Target, a Tsi6 domain-containing protein from Cellvibrionaceae: MNLLNVERAALQAIDKFTNQKIINTNDPSIQSILAQLNFIASCAKQGKNPRSSLPEGKSFTYGIISSREFASPDELELKKYLIEVDKELYPEAYKS

Starting binder, a 112-residue nanobody (VHH): EVQLVESGGGLVQAGGSLRLSCVASGIDVSESAMAWYRQPPGNERDWVATIILDTTIYADSVKGRFTVSRDNAKNTLYLQMNSLEPEDTATYYCWDYWWEIWGQGTLVTVSS

The predicted pose of the binder on its target:
Amino acid sequence: MNLLNVERAALQAIDKFTNQKIINTNDPSIQSILAQLNFIASCAKQGKNPRSSLPEGKSFTYGIISSREFASPDELELKKYLIEVDKELYPEAYKS
Amino acid sequence: EVQLVESGGGLVQAGGSLRLSCVASGIDVSESAMAWYRQPPGNERDWVATIILDTTIYADSVKGRFTVSRDNAKNTLYLQMNSLEPEDTATYYCWDYWWEIWGQGTLVTVSS
């Protein structure tokens, strides 16, 4: 895991989610995604692994939320930025 | 049992200040990602501010006037509201992103 790349990907996703008119950012599900991205960015900025900084028994849910709720072409474009974060956070899952 | 309890709401004149508290039980505020939302009368809940680790984020409508903070020793989240406007009238809720739980809310009324 490269924490500089994790932070960069998380900040880019935050920027795309906050500078768009496709989804309602007041939606609690969207705010949950943004909160998780900000958590990831903050951990990475501090030199901490975001995966091991979660409260016990908790896991990231941005993937589940986006798979369930994003369907339109514009929404799927936003999902690509979450996929880039996921690639940096779980590089072992994307190794080919 | 995980519980969030808001307090500190009341009636305040425009231009005034008010500090809300959210006391948490069953979770550690220092490890959590938490937010303030508000629900104006007859409207949907609007996001106000989020605190995650050392990061705070505010809705544009409150930026510069509201400050979120926490006291880890008291396991409490605060919302300091300054330069209040009638449009800030709402029931204010705290929310935890990891446990996905709301408090009961505290009413803030800003008179002109």
């Amino acid at each position: 895991m490269n924490l500089l790349n994790v932070e960069r990907a998380a900040l880019q996703a935050i920027d795309k989610f906050t500078n768009q008119k496709i989804i309602n950012t007041n939606d609690p599900s969207i705010q949950s995604i943004l909160a998780q991205l900000n958590f990831i960015a903050s951990c990475a900025k501090q030199g901490k692994n975001p995966r091991s900084s979660l409260p016990e028994g908790k896991s990231f849910t941005y993937g589940i939320i986006s798979s369930r709720e994003f369907a339109s072409p514009d929404e799927l474009e936003l999902k690509k930025y979450l996929i880039e974060v996921d690639k940096e956070l779980y590089p072992e899952a994307y190794k080919s | 049992e995980v519980q969030l309890v808001e307090s500190g709401g009341g009636l305040v004149q425009a231009g005034g200040s008010l500090r809300l508290s959210c006391v948490a039980s069953g979770i550690d505020v220092s490890e959590s990602a938490m937010a303030w939302y508000r629900q104006p009368p007859g409207n949907e809940r609007d996001w106000v501010a989020t605190i995650i680790l050392d990061t705070t984020i505010y809705a544009d409508s409150v930026k510069g006037r509201f400050t979120v903070s926490r006291d880890n020793a008291k396991n409490t989240l605060y919302l300091q509201m300054n330069s209040l406007e009638p449009e800030d009238t709402a029931t204010y809720y705290c929310w935890d992103y990891w446990w996905e739980i709301w408090g009961q809310g505290t009413l803030v009324t800003v008179s002109s």

The site centers on the target helix running through Gln31, Ala35, Phe39 and Ser42, with a neighboring loop that carries Pro55 and Lys58. At the start, the binder's CDR2 lies against the helix near Phe39, its framework meets target Gln31, and CDR3 spans helix and loop. Residues are numbered sequentially along each chain, not by an antibody scheme. All structures and binding effects here are computational predictions, with no experimental measurement behind them.

The first mutant carries Thr55Ile in CDR2, where threonine only grazes target Asn38 and Ser42. Our calculations indicate that the mutation favors complex formation, and the mutant becomes the working design. Isoleucine touches the same residues just as lightly, while binder Ile52 loses target Asn38 and binder Trp98 loses target Phe60. These contacts do not explain the gain.

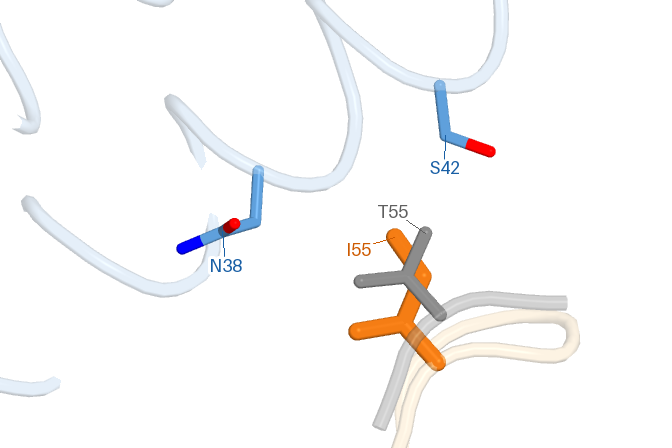
Thr55Ile beside target Asn38 and Ser42, with the old side chain in gray, the new one in orange and target residues in blue. Each close-up shows one of several predicted models, with close polar atoms joined by dashes; a bond that most other predictions lack is treated as absent in the text.

Ile52Leu alters a CDR2 residue resting on target Ala35 and Phe39. Compared with the working design, it produces tighter predicted binding and is kept. Leucine holds both contacts and adds target Asn38. Moving the branch one carbon farther from the backbone probably helps the side chain settle against the helix.

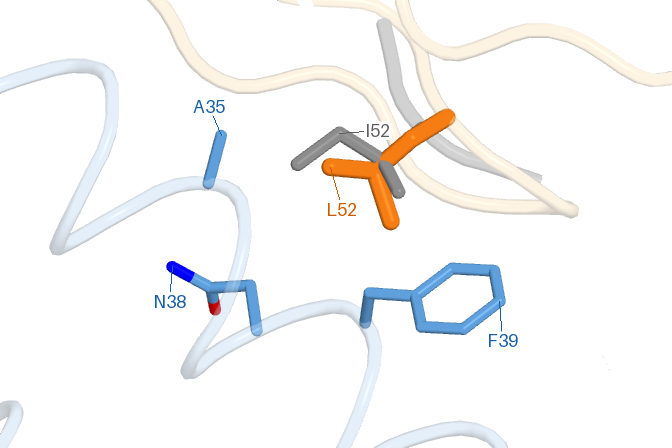
Ile52Leu with target Ala35, Asn38 and Phe39.

Tyr97Phe removes the hydroxyl from a CDR3 ring lying against target Gln31, Ser32 and Ala35. In the model it appears highly detrimental to binding, so tyrosine stays. The ring keeps its partners, binder Asp46 and Trp47 gain hydrogen bonds to target Asn26, and binder Trp99 loses target Pro55. A polar group may matter beside the glutamine and serine, though the contacts leave the size of the loss unexplained.

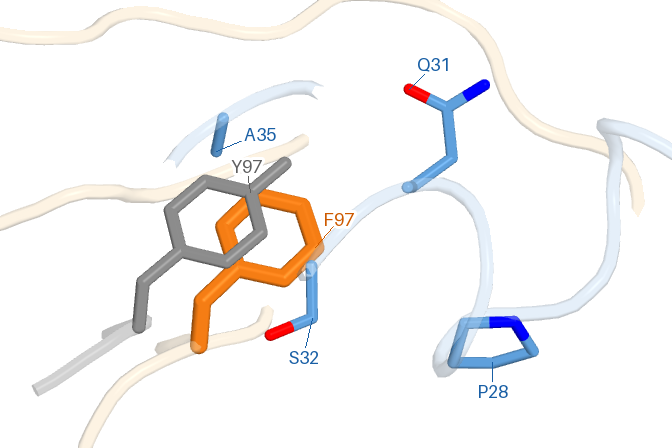
Tyr97Phe with target Pro28, Gln31, Ser32 and Ala35.

Ile55Phe replaces an isoleucine that now leans on target Asn38. Bearing this mutation, the binder is predicted to bind much less strongly, and isoleucine is retained. The ring reaches only the same asparagine, and binder Trp99 loses target Pro55. Its bulk may disturb how the binder sits without supplying a new partner.

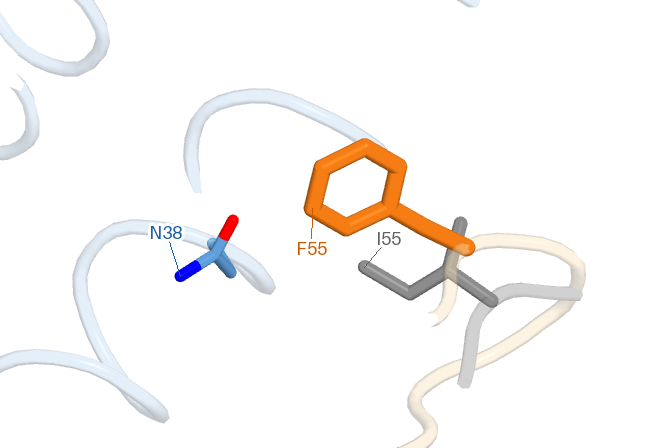
Ile55Phe beside target Asn38.

Next modeled is Ala33Phe in CDR1, where alanine has no consistent contact with the target. It is predicted to enhance binding and joins the working design. The ring covers target Ser32, Ala35 and Gln36, and the binder shifts position. Binder Glu31 reaches target Pro55, and framework Tyr37 and Asp46 form hydrogen bonds to target Asn26. Binder Leu52 gives up target Ala35 and Asn38, and binder Tyr97 also leaves Ala35. The small serine and alanine plausibly leave room for a flat ring against the helix, although the repositioning may contribute too.

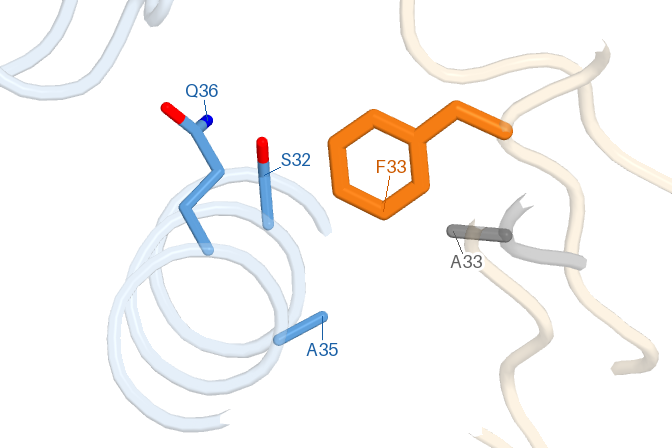
Ala33Phe with target Ser32, Ala35 and Gln36.

Ile57Thr changes a CDR2 side chain that sits on target Ala35 and Asn38. If the binder undergoes this mutation, its complex is expected to form less readily, so it is dropped. Threonine merely brushes Asn38, although binder Ile55 picks up target Ser42. Lost nonpolar cover over the alanine is the likely cost.

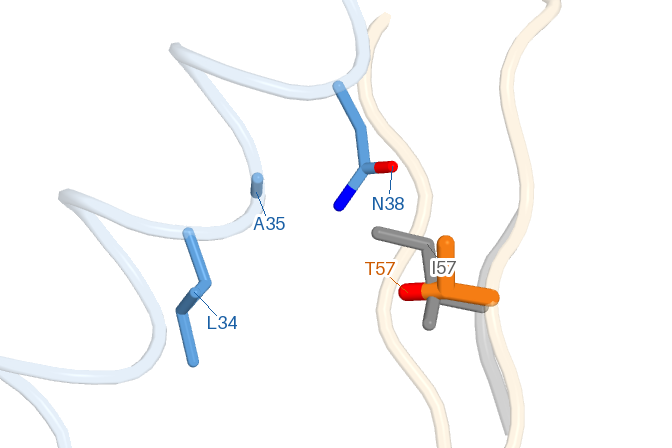
Ile57Thr with target Leu34, Ala35 and Asn38.

Tyr97Asn replaces the CDR3 tyrosine, which now contacts target Pro28, Gln31 and Ser32. Our calculations indicate that it is roughly neutral toward complex formation, and the working design keeps tyrosine. Asparagine only skims Pro28 and Ser32, and binder Tyr37 loses its hydrogen bond to target Asn26. Polarity may count for more than the ring here, but phenylalanine was tried before the binder shifted, so the comparison is indirect.

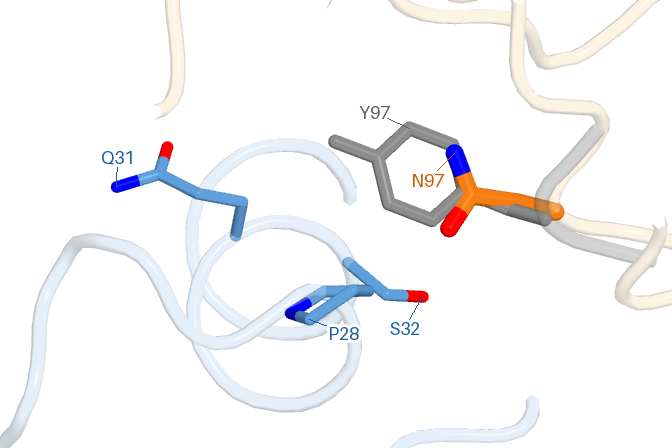
Tyr97Asn with target Pro28, Gln31 and Ser32.

Ile55Val trims a carbon from a side chain now lying on target Phe39. Relative to the working design, it produces about equivalent computed binding and is not adopted. Valine contacts target Asn38 and Phe39, binder Thr50 gains target Ala35, and the salt bridge from binder Glu100 to target Arg68 disappears. Either compact, branched hydrophobic residue seems to suit this position.

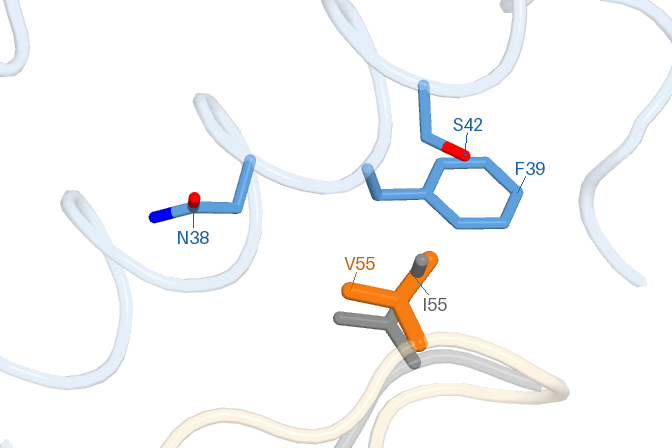
Ile55Val with target Asn38, Phe39 and Ser42.

Leu53Phe enlarges a CDR2 residue that bridges target Phe39, Leu54 and Pro55. The mutation appears detrimental to modeled binding, and leucine stays. Phenylalanine touches the same residues, so the contacts alone give no reason. A rigid ring may fit between helix and loop less comfortably than leucine does.

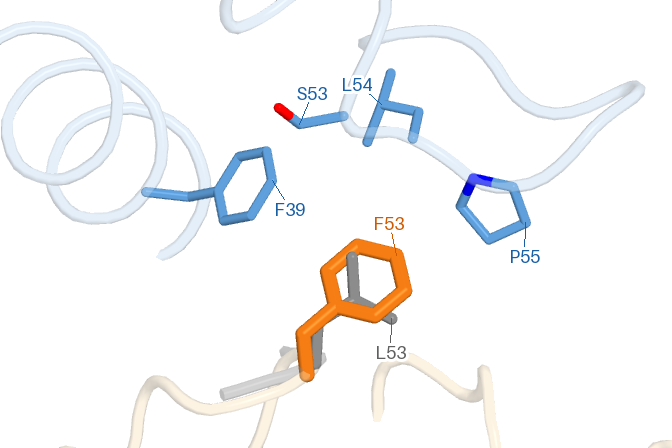
Leu53Phe with target Phe39, Ser53, Leu54 and Pro55.

Asp54Phe replaces a CDR2 aspartate in marginal contact with target Phe39. With this substitution, the binder is expected to bind far less strongly, and the mutant is set aside. The ring lies on target Phe39, Ser42 and Cys43, and binder Leu52 regains target Asn38. However, binder Phe33, Tyr37 and Ile55 lose their respective contacts with target Ser32, Asn26 and Phe39. The added packing seems to come at the expense of the existing fit.

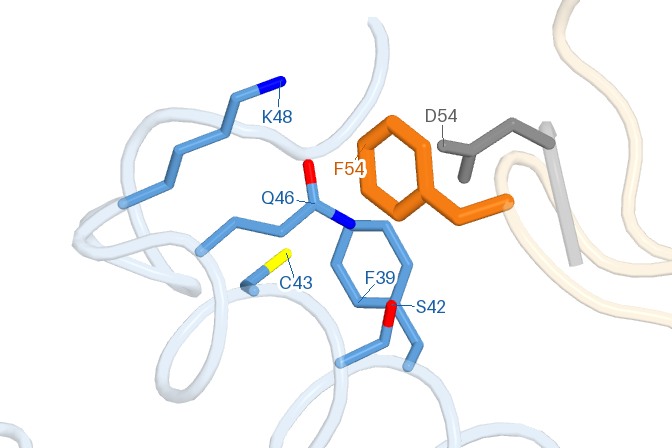
Asp54Phe with target Phe39, Ser42, Cys43, Gln46 and Lys48.

The case modeled next is Phe33Ile, which exchanges the ring covering target Ser32, Ala35 and Gln36. It appears to impair predicted binding severely and is discarded. Isoleucine retains only Gln36, and binder Asp46 loses its hydrogen bond to target Asn26, against which binder Trp47 now rests. A shorter side chain branched near the backbone probably cannot span this patch.

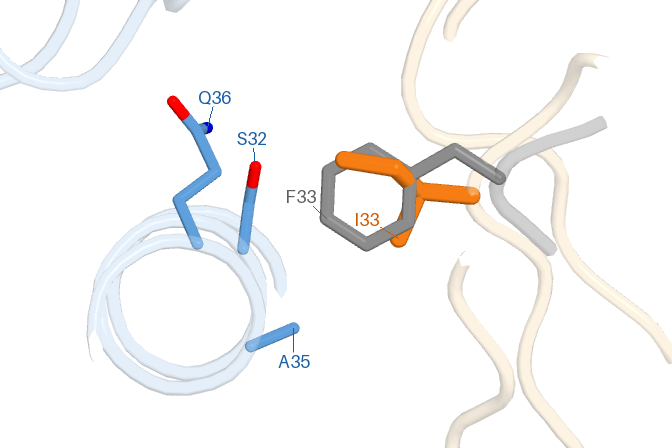
Phe33Ile with target Ser32, Ala35 and Gln36.

Phe33Met puts a flexible chain in place of that same ring on target Ser32, Ala35 and Gln36. With this change, the complex is predicted to form less readily, so phenylalanine remains. Methionine keeps Ala35 and Gln36 but misses Ser32, while binder Ile55 gains target Ser42. The penalty is milder than for isoleucine, which suggests that breadth of coverage matters.

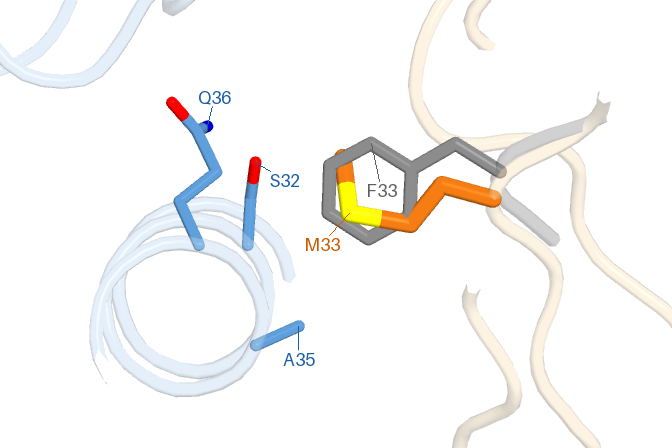
Phe33Met with target Ser32, Ala35 and Gln36.

Leu53Tyr replaces the binder leucine nestled among target Phe39, Leu54 and Pro55. Our calculations indicate that it strongly disfavors complex formation, and it is not carried forward. Tyrosine keeps Phe39 and Pro55 but loses Leu54. Its hydroxyl may add a polarity mismatch to the awkward fit of a ring in this nonpolar spot.

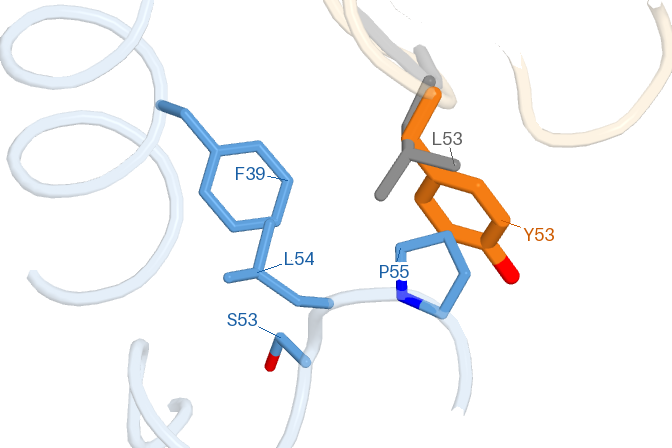
Leu53Tyr with target Phe39, Ser53, Leu54 and Pro55.

Leu52Pro alters a residue whose partner is now target Phe39. Compared with the working design, it produces much looser predicted binding, and leucine is retained. Proline meets target Ala35 and Asn38 instead. Neighboring contacts rearrange: binder Phe33 trades target Ser32 for Phe39, binder Ile55 trades target Phe39 for Ser42, and binder Ile57 leaves target Ala35. Proline's constrained backbone may distort CDR2.

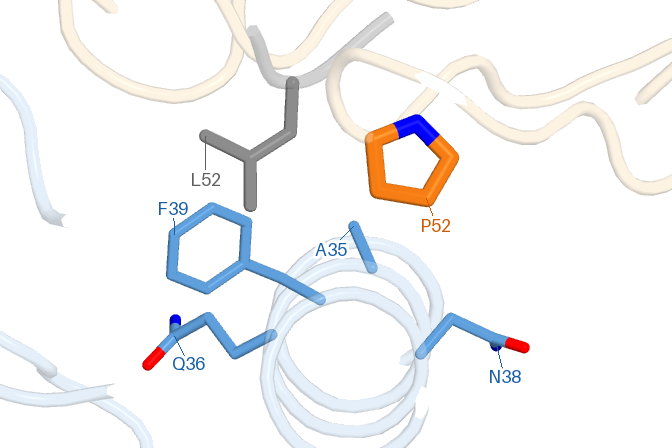
Leu52Pro with target Ala35, Gln36, Asn38 and Phe39.

Thr50Leu enlarges a CDR2 residue in faint contact with target Gln31 and Ala35. In the calculations it appears very detrimental to binding, so threonine stays. Leucine presses on Ala35, but the backbone of binder Trp47 loses its hydrogen bond to target Asn26. The extra bulk may nudge the adjacent framework out of place.

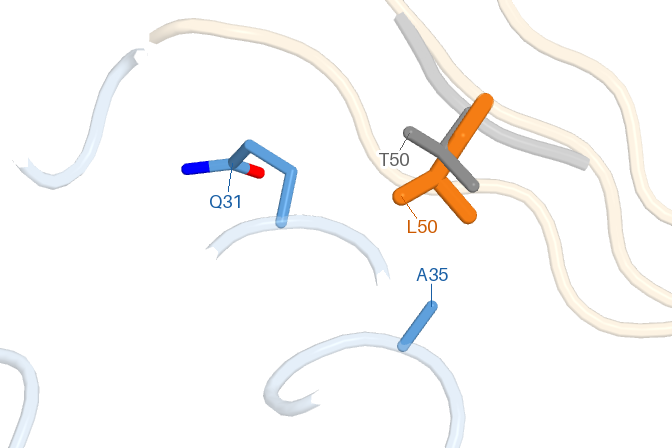
Thr50Leu with target Gln31 and Ala35.

Leu53Asn puts a polar residue of similar size where leucine meets target Phe39, Leu54 and Pro55. If the binder takes this mutation, the complex is expected to form far less readily, and the working design is unchanged. Asparagine keeps Phe39 and hydrogen-bonds to the backbone of target Ser53, but loses Leu54 and Pro55. Binder Trp47 gains a hydrogen bond to target Gln31 as binder Tyr37 loses its bond to target Asn26. The new polar contacts apparently cannot repay the lost hydrophobic packing.

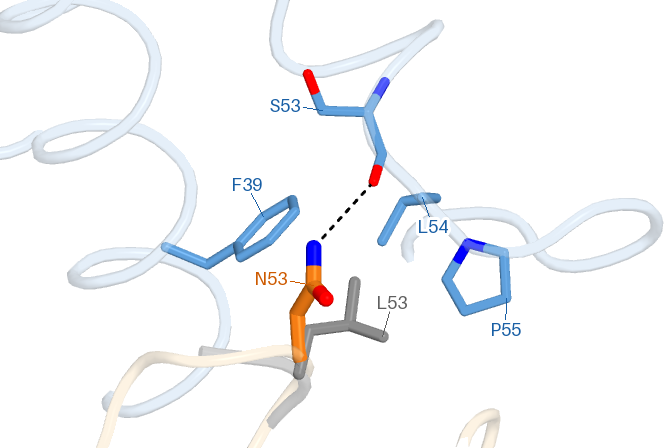
Leu53Asn with target Phe39, Ser53, Leu54 and Pro55.

The best design combines Thr55Ile, Ile52Leu and Ala33Phe. It has a confidently modeled interface and is predicted to bind far better than the starting nanobody.

Final sequence: EVQLVESGGGLVQAGGSLRLSCVASGIDVSESFMAWYRQPPGNERDWVATILLDITIYADSVKGRFTVSRDNAKNTLYLQMNSLEPEDTATYYCWDYWWEIWGQGTLVTVSS

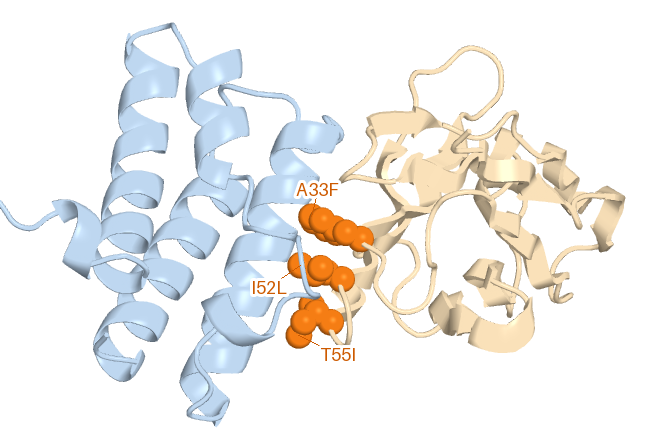
The whole final complex, with the target in pale blue, the binder in pale orange and the mutated side chains Phe33, Leu52 and Ile55 as orange spheres.

For this target, the predictions favor a broad aromatic side chain at binder position 33, over target Ser32, Ala35 and Gln36, together with an aliphatic cluster in CDR2. That cluster has leucine at 52 against target Phe39, leucine at 53 linking Phe39 to target Leu54 and Pro55, isoleucine or valine at 55, and isoleucine at 57 over target Ala35 and Asn38. Around it, the framework hydrogen-bonds to target Asn26, and binder Trp98 rests on target Pro55 and Lys58. Binder position 97 accepts tyrosine or asparagine, both with polar tips.

In the binder, the predictions disfavor rings or asparagine at 53, proline at 52, threonine at 55 or 57, smaller aliphatic residues at 33, and phenylalanine at 97. They also argue against added bulk such as leucine at 50 or phenylalanine at 54 or 55, where local packing comes with the loss of contacts elsewhere.